User: The target is a DUF2203 domain-containing protein from an Acidobacteriota bacterium.

Target sequence: MDAEPSEPKLFTVQEAQEVVEKIRPMVDRMLRAFSQIREEIESATHEKSLQPGDSEVAQRLESRGVAPRLLKEINGTIQAIQSYGCVVNGPEVGLIDFPCLLGNEIVFLCWKFGEPKIGHWHRIPDGFAGRRALLERDDGAQSVTIVH

Starting nanobody, numbered sequentially: QVQLVESGGGSVQAGGSLRLSCAASGNTSSIKVMGWFRQGPGKEREGVASIYRQYNQPYYTDSVKGRFTISQDNAKNTIYLQMNSLKPEDTAMYFCAGLSSYVRDPFDPSSYDYWGRGTQVTVSS

Expert: All structures and binding effects here are computed, not measured, and may be mistaken.

User: What do Y52D, Y59I and V103Y do to the nanobody?

Expert: They are predicted to destabilize the complex greatly. In CDR2, Tyr52 rests on target Ile124, while Tyr59 hydrogen-bonds to target Glu105 and lies against Pro125. CDR3's Val103 meets target Asn89. The variant has no reliable pose, but isoleucine cannot make that hydrogen bond, and aspartate probably suits a nonpolar neighbor poorly. The starting design remains the parent sequence.

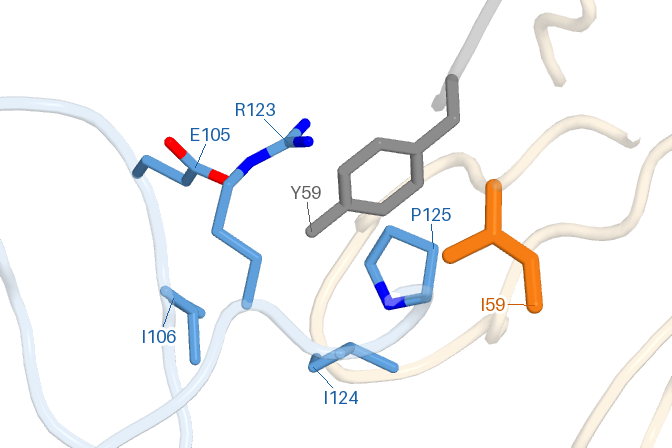
Y59I near target Glu105 and Pro125, with the old side chain gray, the new one orange and target residues blue. Each close-up shows one of several predicted models, with close polar atoms joined by dashes; the discussion ignores those that don't recur across predictions.

User: What about Q54N, Y59S and P106L?

Expert: Predicted binding is much weaker, so they are dropped. Binder Gln54 only grazes target Pro8, whereas Tyr59 and CDR3's Pro106 both contact target Pro125. No dependable placement emerges; serine may be too short to replace the ring, and leucine may loosen the loop.

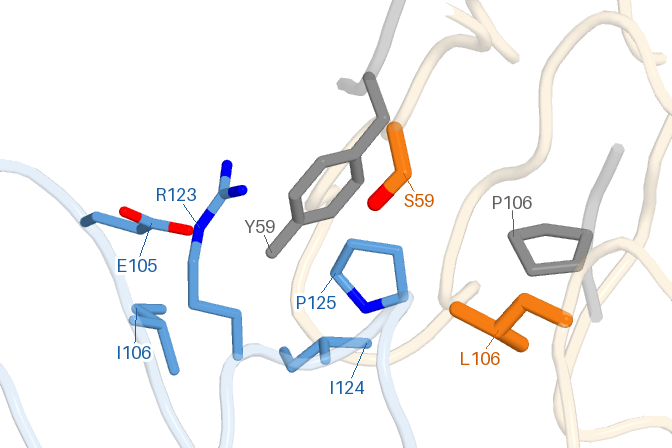
Y59S and P106L beside target Glu105 and Pro125.

User: And Y52F, Y55N and Y102W?

Expert: The calculation strongly disfavors them, and the parent sequence stays. Binder Tyr55 fills a hydrophobic patch of target Pro8, Pro99, Ile106, Phe108 and Ile124, which small, polar asparagine would probably cover poorly. With no credible pose, the effects of losing Tyr52's hydroxyl or enlarging Tyr102, against target Val87 and Asn89, cannot be separated from this.

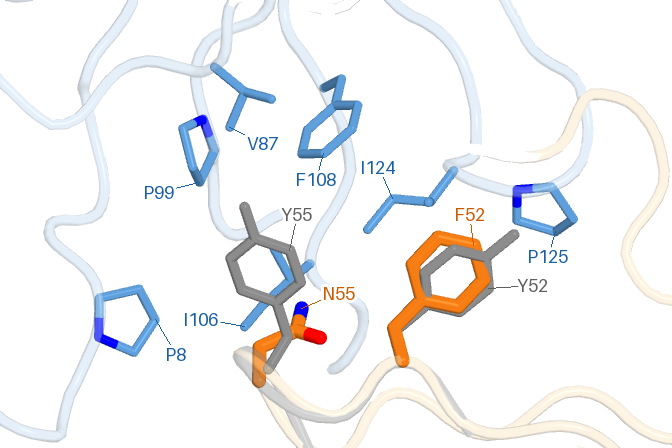
Y55N and Y52F, laid onto the earlier pose, near target Pro99, Phe108 and Ile124.

User: How do V103L and D105S fare?

Expert: They are predicted to be advantageous and enter the parent sequence. Leucine meets target Asn89 as valine does, and binder position 105 makes no lasting contact before or after. The longer side chain may fit better, but the contacts do not explain the gain.

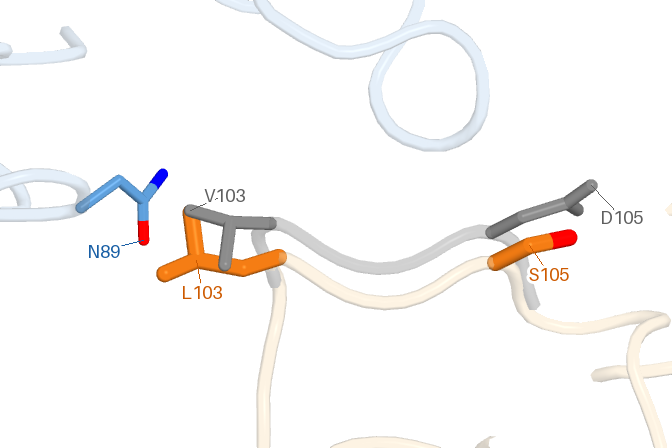
V103L and D105S with target Asn89.

User: What if L103V and S105D come with R104P?

Expert: That is expected to hurt badly and is discarded. The pose, including Leu103's contact with target Asn89, becomes uncertain. Two replacements merely restore starting residues, which points to R104P. Binder Arg104 has no steady target contact, so proline may act by distorting the CDR3 backbone.

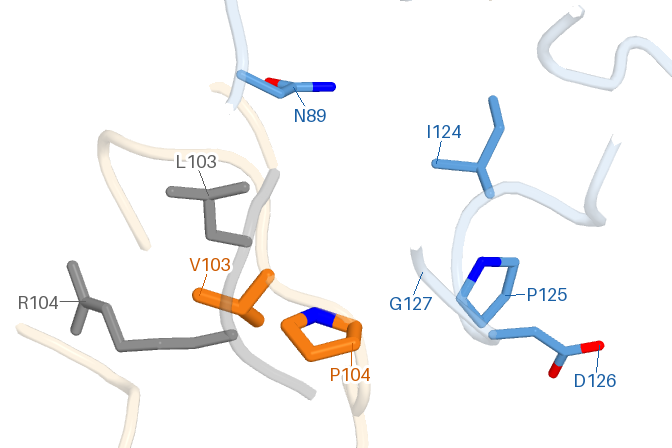
R104P and L103V, laid onto the earlier pose, near target Asn89 and Pro125.

User: What comes of Y55S, Y59F and L103I?

Expert: This round is predicted to be very damaging and is not kept. Serine would leave Tyr55's hydrophobic patch largely bare, phenylalanine lacks the hydroxyl Tyr59 offers target Glu105, and isoleucine changes the shape facing target Asn89. These are inferences, since the variant cannot be placed reliably.

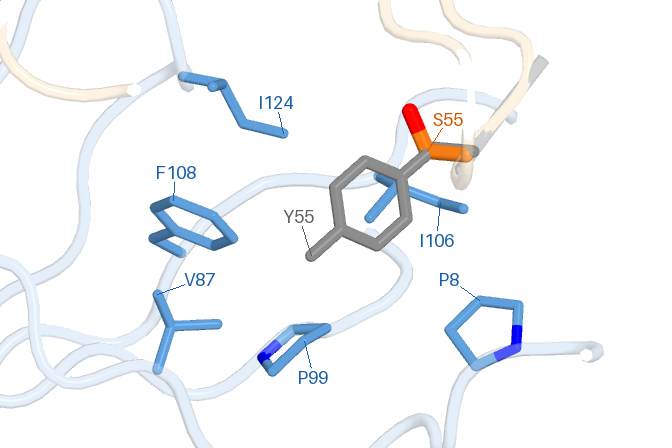
Y55S, laid onto the earlier pose, among target Pro8, Pro99, Ile106 and Phe108.

User: And T28M, Y55D and P106T?

Expert: Predicted binding is far weaker, leaving the parent sequence unchanged. CDR1's Thr28 makes no steady contact, so suspicion falls on the others, though no clear pose confirms it. Aspartate would bring charge into Tyr55's nonpolar site, and threonine removes the binder proline that meets target Pro125.

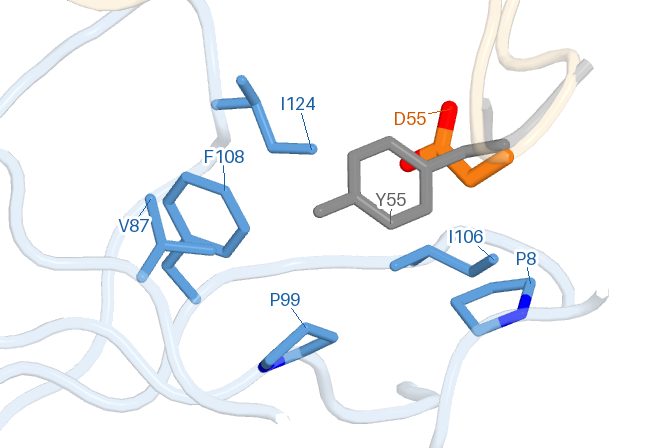
Y55D, laid onto the earlier pose, facing target Pro99, Ile106 and Phe108.

User: What do Q54R, S100E and S110D do?

Expert: They are predicted to stabilize the complex, and all three are carried forward. Binder Arg54 keeps glutamine's contact with target Pro8 and adds a salt bridge to Glu4 and a hydrogen bond to the Pro5 backbone. A long, positive side chain plausibly suits this acidic stretch. CDR3 positions 100 and 110 stay off the interface, though they may still contribute.

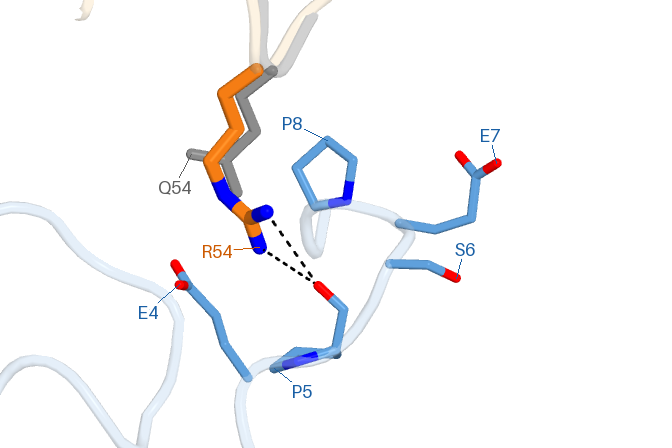
Q54R beside target Glu4, Pro5 and Pro8.

User: How about Y52H, R54W and L103I?

Expert: These are strongly disfavored by the calculation and set aside. No trustworthy pose results. Tryptophan cannot replace Arg54's salt bridge, and histidine offers target Ile124 and Pro125 a smaller, more polar ring than Tyr52. Isoleucine's effect at target Asn89 is unresolved.

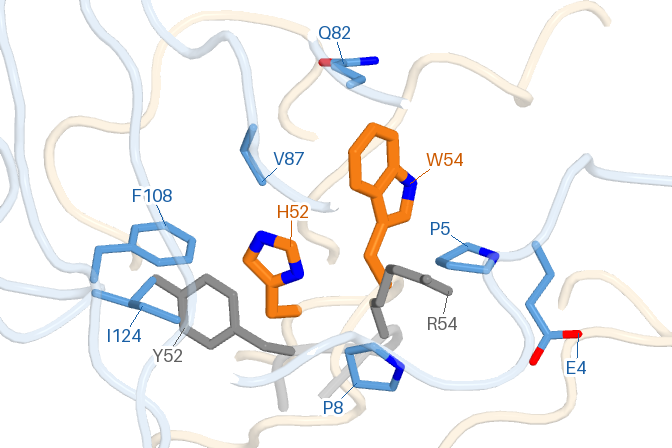
R54W and Y52H near target Glu4, Pro8 and Ile124.

User: What happens with Y52I, R54L and Y55Q?

Expert: They are expected to hurt severely, so the parent sequence stands. CDR2 gives up two rings that cover nonpolar target surface, including Ile124, plus the charge that pairs with target Glu4. Any of these losses could explain why the variant finds no convincing position.

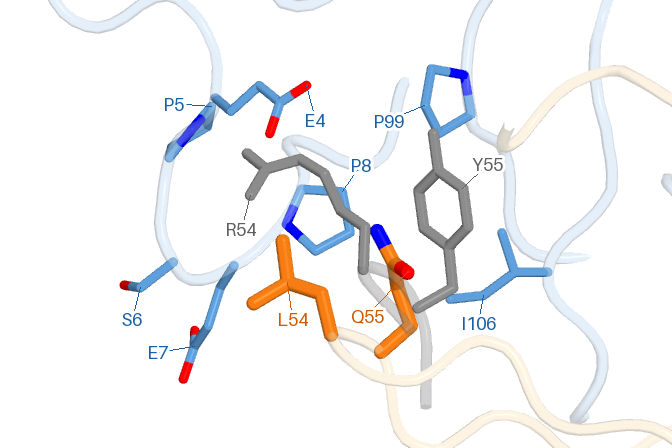
Y55Q and R54L near target Glu4, Pro8 and Pro99.

User: And R54M, Y55I and Y102N?

Expert: Predicted binding falls sharply, and none is retained. Methionine lacks Arg54's charge, and asparagine is smaller than Tyr102, which spans target Val87, Asn89 and Phe108. Isoleucine keeps position 55 hydrophobic but may lack the ring's breadth. The pose is too uncertain to assign blame.

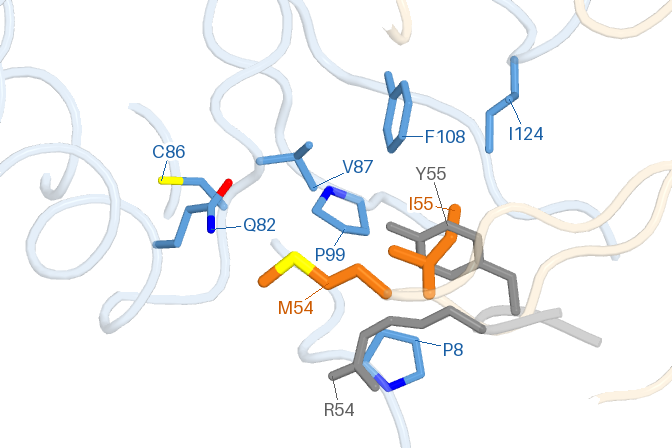
Y55I and R54M near target Pro8, Pro99 and Phe108.

User: What about Y59N, Y102E and P106I?

Expert: The set is predicted to be highly damaging and is rejected. Binder Asn59 loses the hydrogen bond to target Glu105 and only brushes Arg123 and Pro125. Binder Glu102 leaves target Val87 and Asn89, scarcely reaching Phe108 and Ile124. Binder Ile106 still meets target Pro125, but Arg54 loses its backbone hydrogen bond. Both tyrosines seem to supply reach that shorter side chains lack.

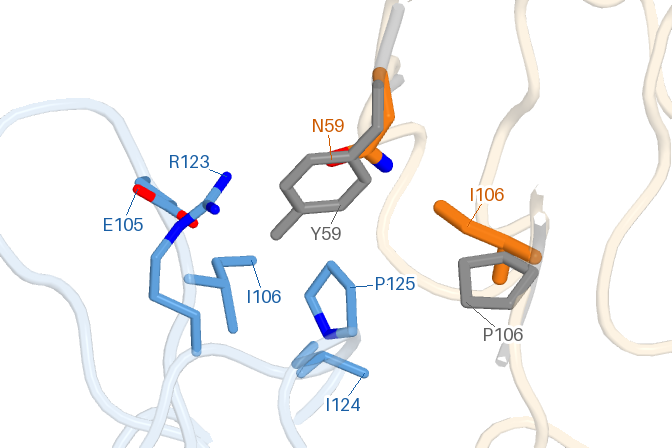
Y59N and P106I beside target Glu105, Arg123 and Pro125.

User: How do R54I, Y59E and Y102A turn out?

Expert: Predicted binding is weaker, so the parent sequence holds. Binder Ile54 keeps target Pro8 but loses arginine's polar bonds. Binder Glu59 retains target Pro125 and forms a salt bridge with Arg123, yet sits near the like charge of Glu105. Binder Ala102 merely skims target Ile124, while Leu103 gains target Val87. The new contacts may partly offset the losses.

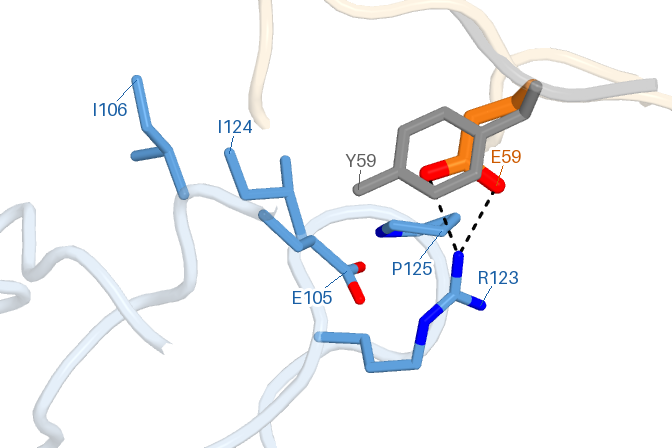
Y59E near target Glu105, Arg123 and Pro125.

User: And Y52R with Y102W?

Expert: The pair is predicted to destabilize the complex markedly and is left behind. Arginine would put charge against target Ile124 and Pro125, and tryptophan may be too bulky for Tyr102's place by target Val87 and Phe108. Without a reliable pose, either could be responsible.

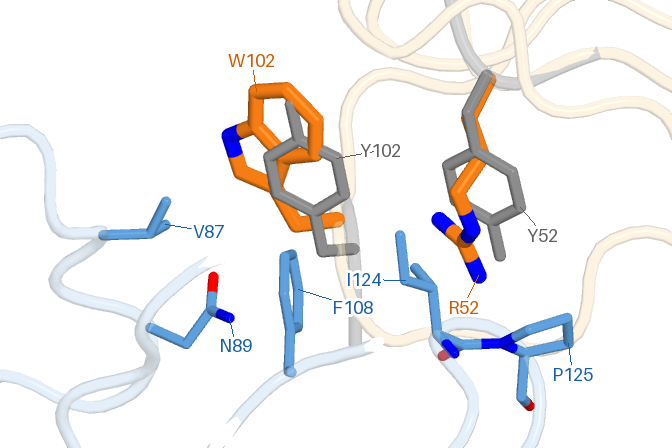
Y102W and Y52R, laid onto the earlier pose, near target Val87, Phe108 and Ile124.

User: What do R53P, P58A and F107E do?

Expert: They are expected to help and join the parent sequence. None of the old residues steadily touches the target. Binder Pro53 now rests against target Met1, while Ala58 and Glu107 remain out of contact. The added nonpolar contact or altered loop shapes may be responsible, but no replacement is tested alone.

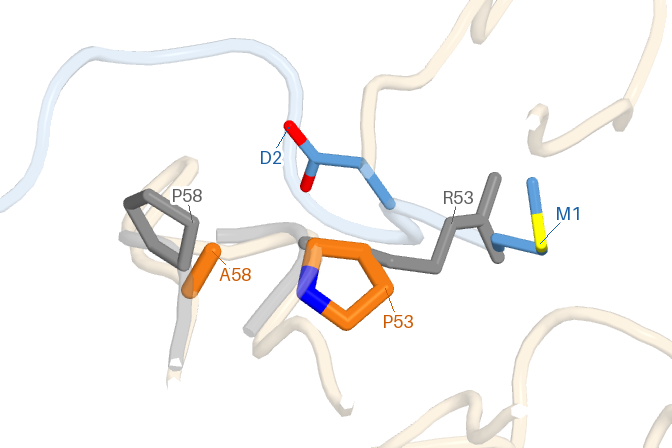
R53P and P58A with target Met1 and Asp2.

User: What about P53L and L103F?

Expert: They are predicted to be tolerated, with essentially no change, and are not adopted. Binder Leu53 meets target Met1 as proline does. Binder Phe103 extends from target Asn89 to Val87 and Val88, but Tyr102 loses Asn89, so gain and loss may cancel.

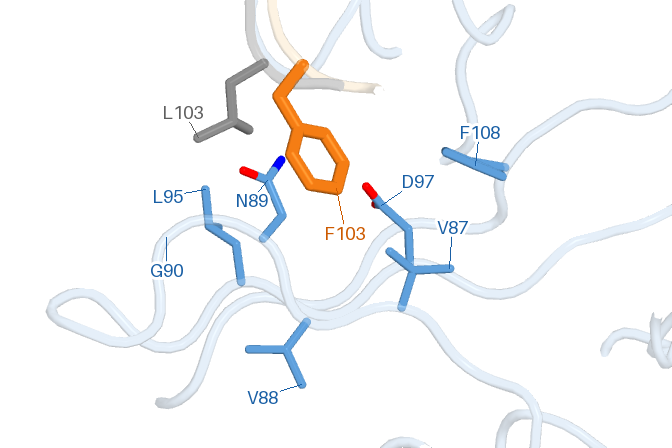
L103F against target Val87, Val88 and Asn89.

User: Which design is best overall?

Expert: The one carrying R53P, Q54R, P58A, S100E, V103L, D105S, F107E and S110D. Its predicted binding is much stronger than the starting design's, and its interface is modelled with confidence.

Final sequence: QVQLVESGGGSVQAGGSLRLSCAASGNTSSIKVMGWFRQGPGKEREGVASIYPRYNQAYYTDSVKGRFTISQDNAKNTIYLQMNSLKPEDTAMYFCAGLESYLRSPEDPDSYDYWGRGTQVTVSS

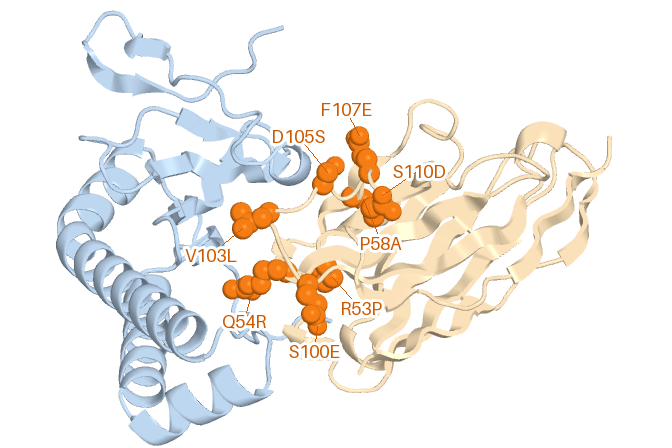
The final complex, with the target pale blue, the binder pale orange and side chains that differ from the start as orange spheres.

User: What does this target want from a binder?

Expert: The predictions favor keeping the binder's tyrosines: Tyr55 in the hydrophobic patch around target Pro99, Ile106 and Phe108; Tyr52 on Ile124 and Pro125; Tyr59 bonded to Glu105; and Tyr102 across Val87, Asn89 and Phe108. Binder Pro106 also meets target Pro125, and Gln57, never varied, hydrogen-bonds to the target's Ile106 backbone.

Around this core, they favor arginine at binder position 54, pairing with target Glu4 and, in the final model, bonding to the Ser6 backbone. Nonpolar residues suit binder position 53, proline or leucine by target Met1, and position 103, leucine or phenylalanine by target Asn89.

They argue against shrinking or charging the tyrosines, removing Arg54's charge or putting proline at binder position 104. Even aromatic substitutes for the tyrosines appear only in disfavored designs. Because the replacements come in groups, the advice on any single position remains an inference.